A leucine lies near the middle of the site examined here, on a phasin family protein from Hyphomicrobiales. Other leucines and small helical residues surround it, with charged side chains toward the edges. The binder was a nanobody, numbered sequentially along its chain rather than by an antibody scheme. All structures and binding effects here were computed, and none was measured.

Target: MAYGKLSENGLKTAIDQTKEAIQRGHDLLKTVAEKPTTKGLELVAASTPLLIEKLEQDLAKLEKALEKKSKA

Starting nanobody: QVQLQESGGGLVQPGGSLRLSCAASGSISSIHLMGWYRQVPGKERELVATIHDDGRTLFADSARGRFTISRGNAKNTVYLQMNNLKPEDTAVYYCWSIIDLYTWEDTWGQGTQVTVSS

Predicted structure:
Amino acid sequence: MAYGKLSENGLKTAIDQTKEAIQRGHDLLKTVAEKPTTKGLELVAASTPLLIEKLEQDLAKLEKALEKKSKA
Amino acid sequence: QVQLQESGGGLVQPGGSLRLSCAASGSISSIHLMGWYRQVPGKERELVATIHDDGRTLFADSARGRFTISRGNAKNTVYLQMNNLKPEDTAVYYCWSIIDLYTWEDTWGQGTQVTVSS
């Protein structure tokens, strides 16, 4: 995604959506930790930290882009 | 929609090898994670291996050192190379993928049977 093409409001929206996705990943990890035998949640949990890492990288790029747009 | 289709299962003797393939079709641009789970009848599905779109992989302890996972050049196909197969590897193997990272939606293939028996 070319973040420089998004408006300031567009960047804020994308940041919020990315933060929500990160929180969903953490909530999944917490659920699995509290009920490790819960079927279905184990199917995603092993890869969840890697997916959270990708979302955090996206968030950092979005925040940097917003910072640049706010200072211009 | 994303659909996953497995192939490559079969009957093999202990110590043998099989290569499973999983082809993804549909809205594949949203796929960031693919992998393989397996299920023995009466037991829960368990992770075998996953591969991220940047090449990082994760393996179950039972698979580490014997199995490898890779993606095709177009990133819509995943391969599971299974070597030194043991009777306890007998299971239905399912291809699996996260198809929407923002909602954490996933999808499964139909499964392919792997049987390791002398």

In the starting model, the nanobody's CDR3 loop lay across the target's L51 and the helix carrying A21 and R24, while CDR1 and CDR2 met the stretch from A46 to K54. Each round changed the baseline, meaning the best design up to that point. Changes always refer to the nanobody.

## Round 1: R56Y + L58A + W104Q

In CDR2, R56 touched the target's L50 and formed a salt bridge with its E53, while L58 rested on target A46 and S47. CDR3's W104 nestled among target R24, G25, T48, L51, I52 and L55 and hydrogen-bonded to the A21 backbone. Predicted affinity was much lower, with no reliable binding pose. Glutamine probably could not fill the indole's space, though the other changes may also have hurt.

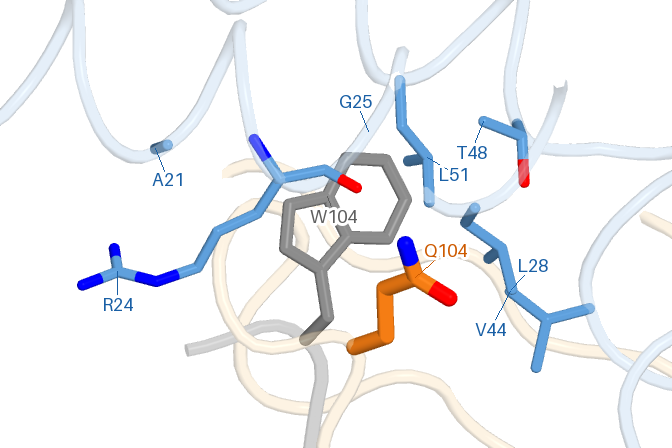
W104Q overlaid on the earlier pose near target A21, R24 and L51, with the old side chain gray, the new one orange and target residues blue. Each close-up shows one of several predicted models, with close polar atoms joined by dashes; the description keeps to bonds found in a majority of the models.

## Round 2: L58N + Y102H

L58N put an amide in place of the leucine on target A46 and S47. Y102H shrank a CDR3 ring that lay against target Q17, T18, A21 and L55 and hydrogen-bonded to T18 and, through its backbone, to R24. Predicted affinity fell. The model found no convincing pose, and either change could have been responsible.

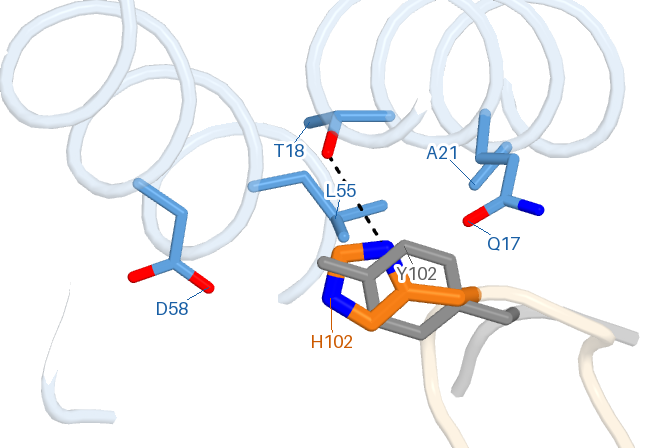
Y102H beside target Q17, T18, A21 and L55.

## Round 3: T50I + D53R + L101P

CDR2's T50 hydrogen-bonded to target S47, and D53 grazed target K54. CDR3's L101 leaned on the target's L51, K54 and L55. The variant had far lower predicted affinity and an uncertain placement. Isoleucine lacks the hydroxyl, arginine brings positive charge near a lysine, and proline constrains the loop, so each was a plausible cause.

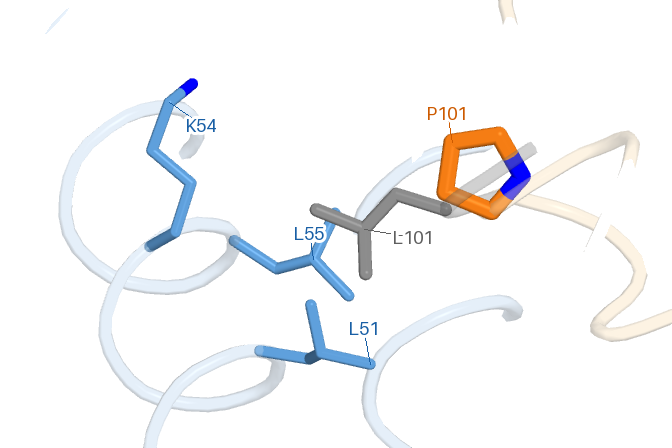
L101P with target L51, K54 and L55.

## Round 4: L33P + R56I + Y102H

CDR1's L33 sat against target S47 and L51. It became proline, while R56 gave up the charge that paired with target E53 and the ring beside target T18 became histidine. Predicted affinity dropped steeply, and no dependable pose emerged. Proline may have distorted the strand leading out of CDR1.

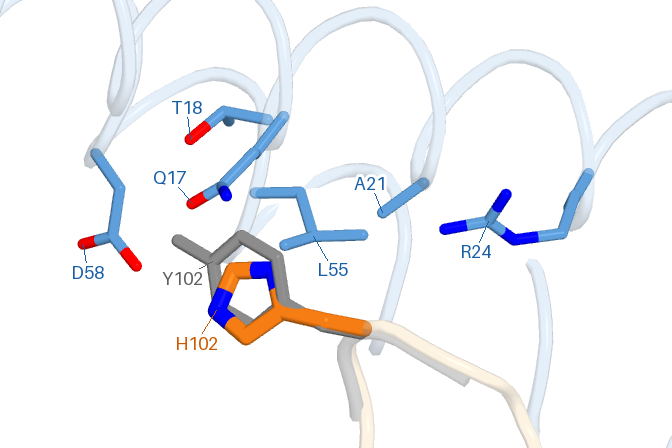
Y102H near target T18, A21, R24 and L55.

## Round 5: Y102H

Here the tyrosine spanning target Q17, T18, A21 and L55 became histidine with nothing else altered. Predicted affinity was lower, and the pose was unresolved. In this baseline histidine was enough to do harm, perhaps because its smaller ring covered less of the helix.

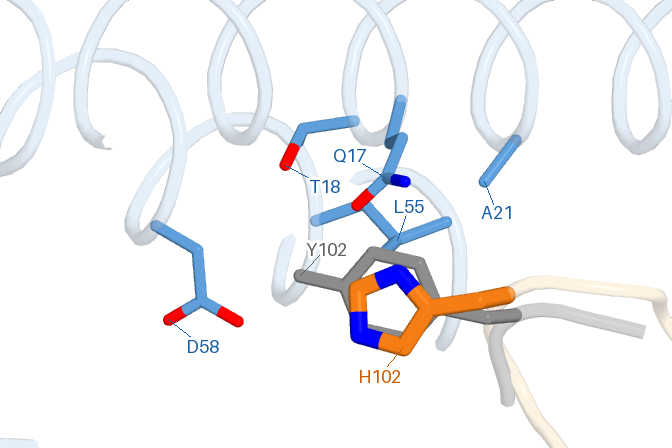
Y102H facing target Q17, T18, L55 and D58.

## Round 6: L33F + L101K + Y102H

The two leucines touching target L51 became phenylalanine and lysine, and the tyrosine at target T18 became histidine. The result was much lower predicted affinity, without a trustworthy pose. The loss exceeded that from histidine alone, suggesting crowding at 33, an unwelcome charge near target K54, or both.

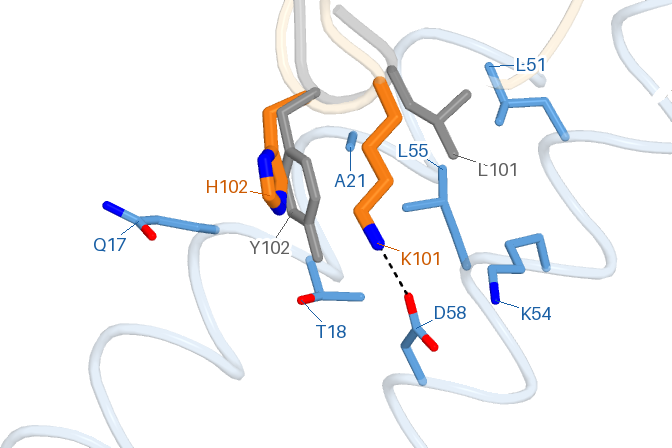
Y102H and L101K near target T18, L51, K54 and L55.

## Round 7: L33E + L101V + Y102V

Glutamate replaced the leucine over target S47 and L51, and valines replaced both L101 and Y102, which touched target L55. Predicted affinity sank a long way, and the model could not settle on a placement. The variant probably combined a partly buried charge with side chains too short to cover the leucines.

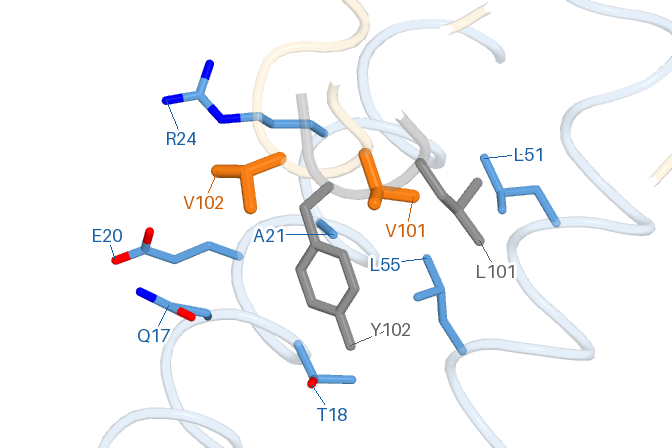
Y102V and L101V near target A21, L51 and L55.

## Round 8: L33D + R56D + I98L

L33 and CDR3's I98 both contacted target L51, while R56 paired with target E53. Predicted affinity was far below the baseline's, with no credible pose. Aspartate at 33 would sit poorly against leucine, and at 56 it could repel the glutamate. The milder I98L could not be judged separately.

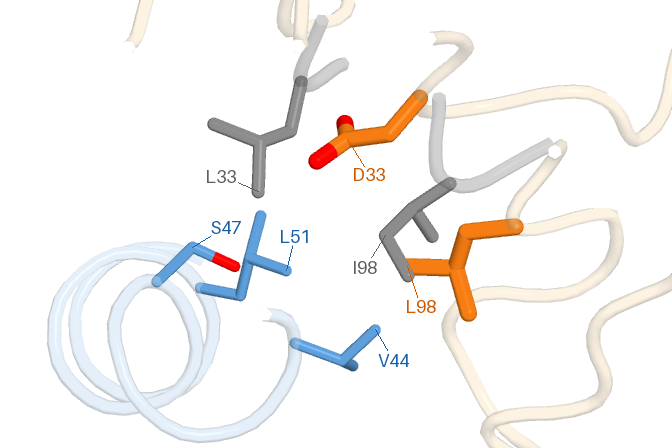
L33D and I98L with target V44, S47 and L51.

## Round 9: R56L + Y102S + D106S

R56 bridged to target E53, Y102 covered target T18 and A21, and CDR3's D106 only brushed target V44. A large fall in predicted affinity followed, and the placement was unclear. Serine has a hydroxyl but none of tyrosine's reach, which may have mattered alongside the loss of arginine's charge.

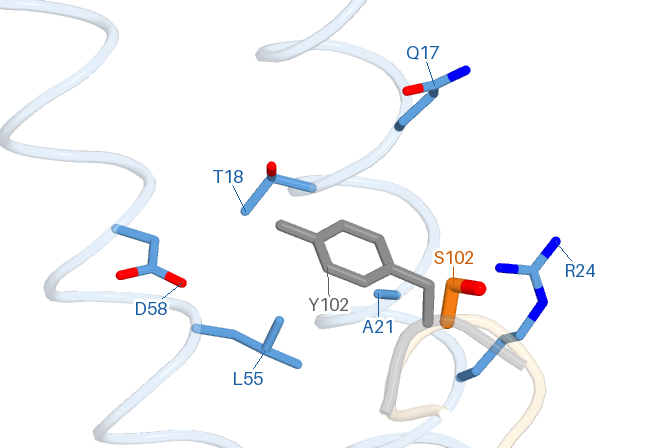
Y102S overlaid on the earlier pose near target T18, A21 and L55.

## Round 10: Y102G + W104F

These two CDR3 aromatics together covered the target's A21, R24 and L55, with W104 also reaching its L51. Predicted affinity was much lower, and no firm pose remained. Glycine removes a whole side chain, and phenylalanine lacks the indole NH, so both packing and hydrogen bonding probably suffered.

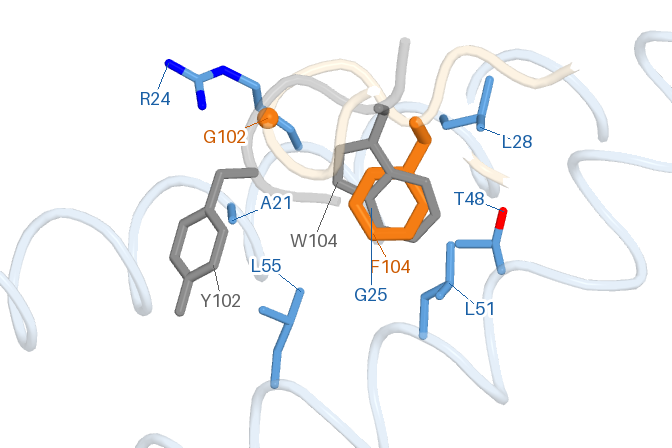
W104F and Y102G near target A21, R24, L51 and L55.

## Round 11: D54N + L58N + D106T

CDR2's D54 had no lasting target contact, L58 lay on target A46 and S47, and D106 skimmed target V44. Predicted affinity rose, and all three changes entered the baseline. N58 lightly touched target L43, A46 and S47, N54 and T106 made no stable contact, and R56 lost its salt bridge to target E53. These contacts do not explain the gain, though removing two negative charges may have helped.

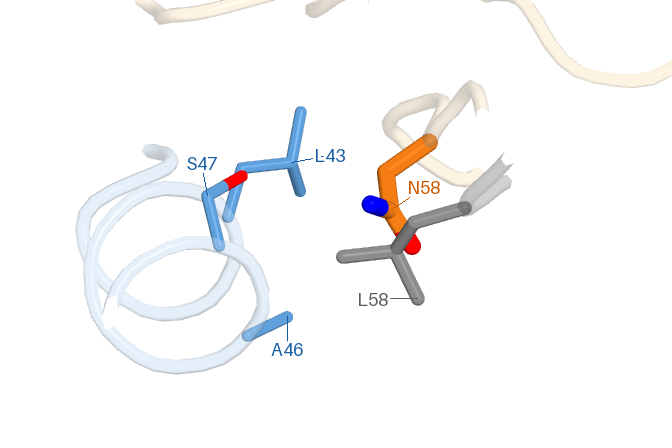
L58N beside target L43, A46 and S47.

## Round 12: T50I + F59Y + Y102S

T50 now only grazed target S47, and CDR2's F59 just reached target L43. Y102 still lay over target Q17, T18, A21 and L55. Predicted affinity came out far lower, with the pose in doubt. Removing the ring at 102 was a likely contributor, though it was not tested alone.

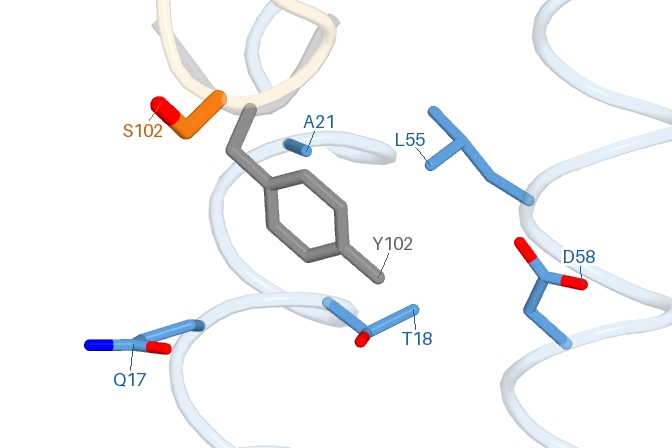
Y102S with target Q17, T18, A21 and L55.

## Round 13: T57A

CDR2's T57, which had no persistent contact with the target, was trimmed to alanine. Predicted affinity was higher, and the change was kept. A57 made no stable contact either, so the benefit was presumably indirect, perhaps through the shape of the loop.

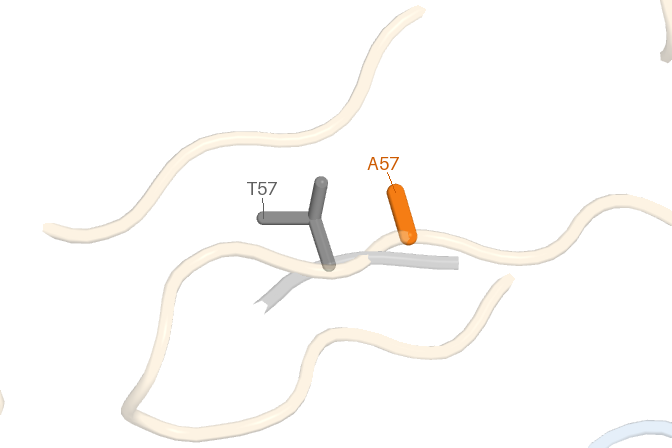
T57A, with no target residue close enough to be drawn.

## Round 14: R56K + W96S + Y102S

R56 touched target L50 only lightly, and CDR3's W96 rested on target V44. Y102 retained its packing and now hydrogen-bonded to target D58. Predicted affinity plunged, and the model offered no reliable pose. Exchanging two large aromatics for serines probably cost more than the conservative lysine did.

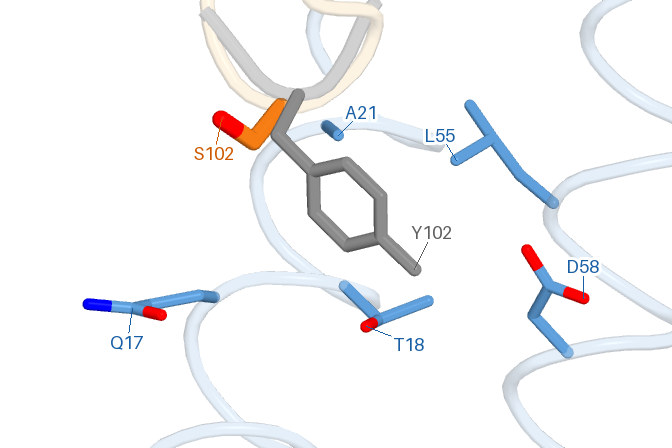
Y102S near target T18, A21, L55 and D58.

## Round 15: H52L + L101I + T103S

CDR2's H52 contacted target L50 and L51, L101 contacted target L51 and L55, and CDR3's T103 brushed target R24. Predicted affinity was essentially unchanged, so the baseline stayed. Each replacement kept its predecessor's contacts, and L52 added target S47. Side chains of similar size seemed to fit this surface about equally well.

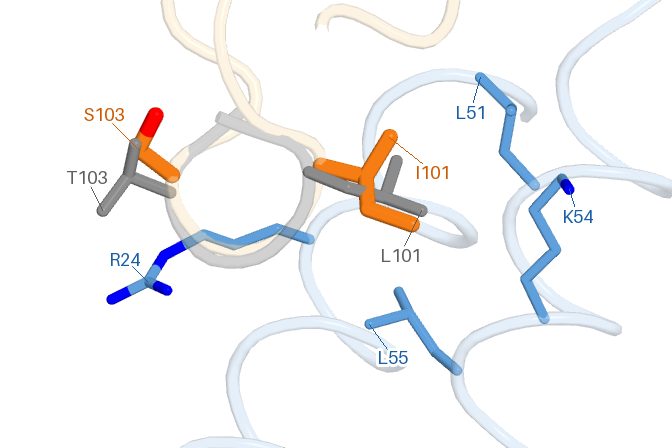
L101I and T103S with target R24, L51, K54 and L55.

## Round 16: I31L + F59Y

CDR1's I31 made no regular target contact, and F59 sat at the fringe of target L43. This pair gave higher predicted affinity and became the baseline. L31 stayed off the target, and Y59 remained marginal. Target K54 gained packing from L101 but lost H32 and a salt bridge with the nanobody's D53. The contacts left the gain unexplained.

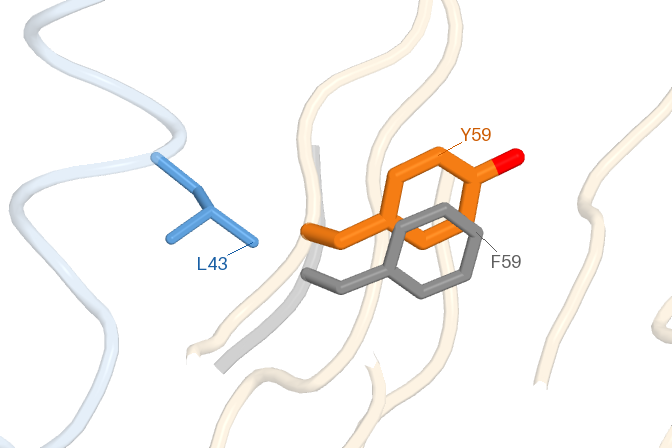
F59Y next to target L43.

## Round 17: R56F + Y59W + W96G

R56 and Y59 had glancing contacts with target L50 and L43, respectively, while W96 covered target V44. Predicted affinity was much lower. F56 settled onto target L50, W59 lost contact, and G96 only grazed target L43. The nanobody's L33 shifted from target V44 to L43 as I98 moved onto V44, and its framework L47 lost a backbone hydrogen bond to target K39. A cavity left by the tryptophan may have driven this rearrangement.

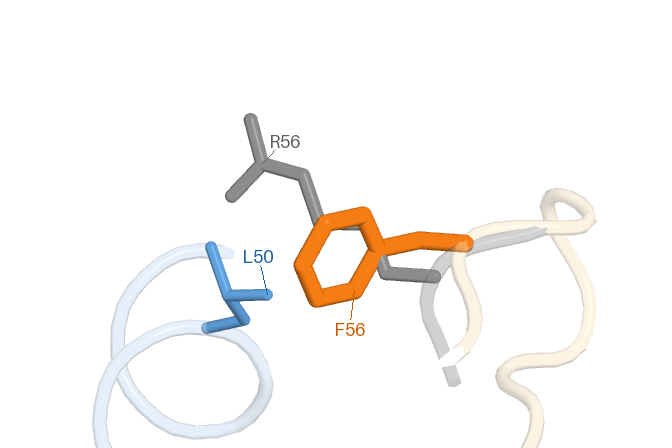
R56F beside target L50.

## Round 18: H32E + Y59F + Y102H

CDR1's H32 skimmed target L51 and K54, and Y59 skimmed target L43. Y102 lay on target T18, A21 and L55, with hydrogen bonds to D58 and, through its backbone, R24. Predicted affinity increased, and all three changes were carried forward.

E32 pressed against target K54, a suitable neighbor for a negative charge, while F59 stayed peripheral. H102 hydrogen-bonded to target T18 and D58 and kept contact with L55. T103 took over the backbone bond to target R24, and T50 gained one to the target's L43 backbone, although W104 lost target T48. Histidine had hurt in round 5, so either its value depended on the surrounding sequence or the other changes outweighed it.

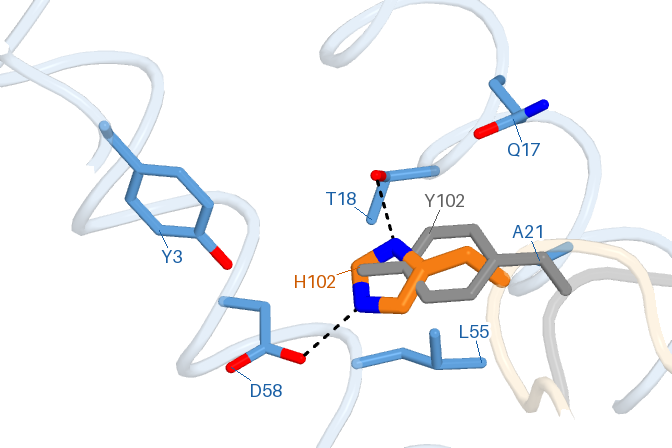
Y102H among target Q17, T18, L55 and D58.

## Round 19: H52L + L101I + H102Y

H52 touched target L50, L101 touched target L51, K54 and L55, and H102 linked target T18 and D58. Predicted affinity declined, and the baseline was retained. L52 added target L51, while I101 lost target K54. Y102 regained target A21 and the backbone bond to R24 but made no hydrogen bond to T18. The new bonds from T50 and T103 vanished, although the nanobody's E46 and D53 formed salt bridges to target K39 and K54.

H52L and L101I had been part of a neutral combination in round 15, which hints that histidine now suited position 102 better, without proving it.

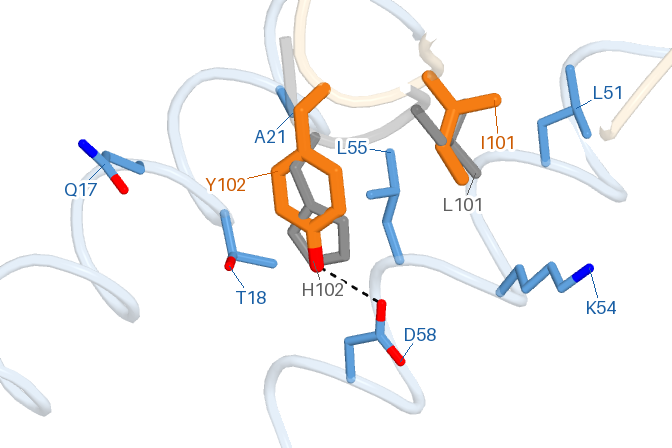
H102Y and L101I near target T18, L51, K54, L55 and D58.

## The resulting design

The best design came from round 18 and carried I31L + H32E + D54N + T57A + L58N + Y102H + D106T. Its predicted affinity was much higher than the starting nanobody's, though the modelled interface was only moderately certain.

Final nanobody: QVQLQESGGGLVQPGGSLRLSCAASGSISSLELMGWYRQVPGKERELVATIHDNGRANFADSARGRFTISRGNAKNTVYLQMNNLKPEDTAVYYCWSIIDLHTWETTWGQGTQVTVSS

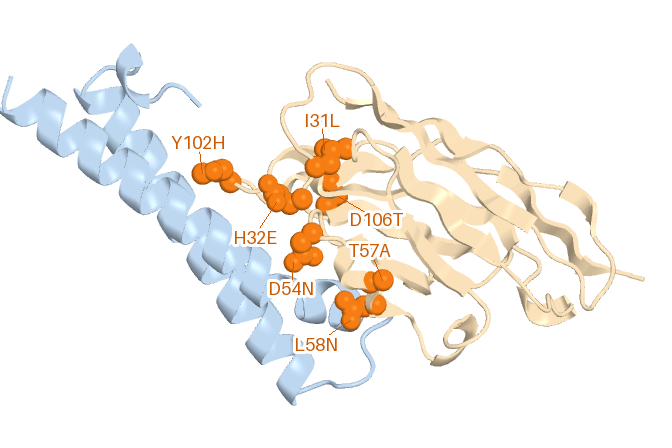
The whole final complex, with the target pale blue, the nanobody pale orange and side chains that differ from the start as orange spheres.

## What this target wants

The predictions favored a largely hydrophobic center built around CDR3. Tryptophan at 104 covered target A21, R24, G25, L28 and L51 and hydrogen-bonded to the A21 backbone. Leucine at 101 covered target L51 and L55, and L33 and W96 met target V44. Variants that replaced L33, W96 or W104 all fared much worse, though each carried other changes too. Position 102 did best with a ring able to hydrogen-bond near target T18 and D58: tyrosine at first, histidine in the final setting.

Around that center, the favored design used glutamate at 32 beside target K54, threonine at 50 bonded to the target's L43 backbone, histidine at 52 on target L50, and asparagine at 58 on target A46. Alanine at 57 helped without touching the target. The predictions argued against proline or charge at 33 and 101, and against shrinking the aromatics at 96, 102 and 104 to small side chains.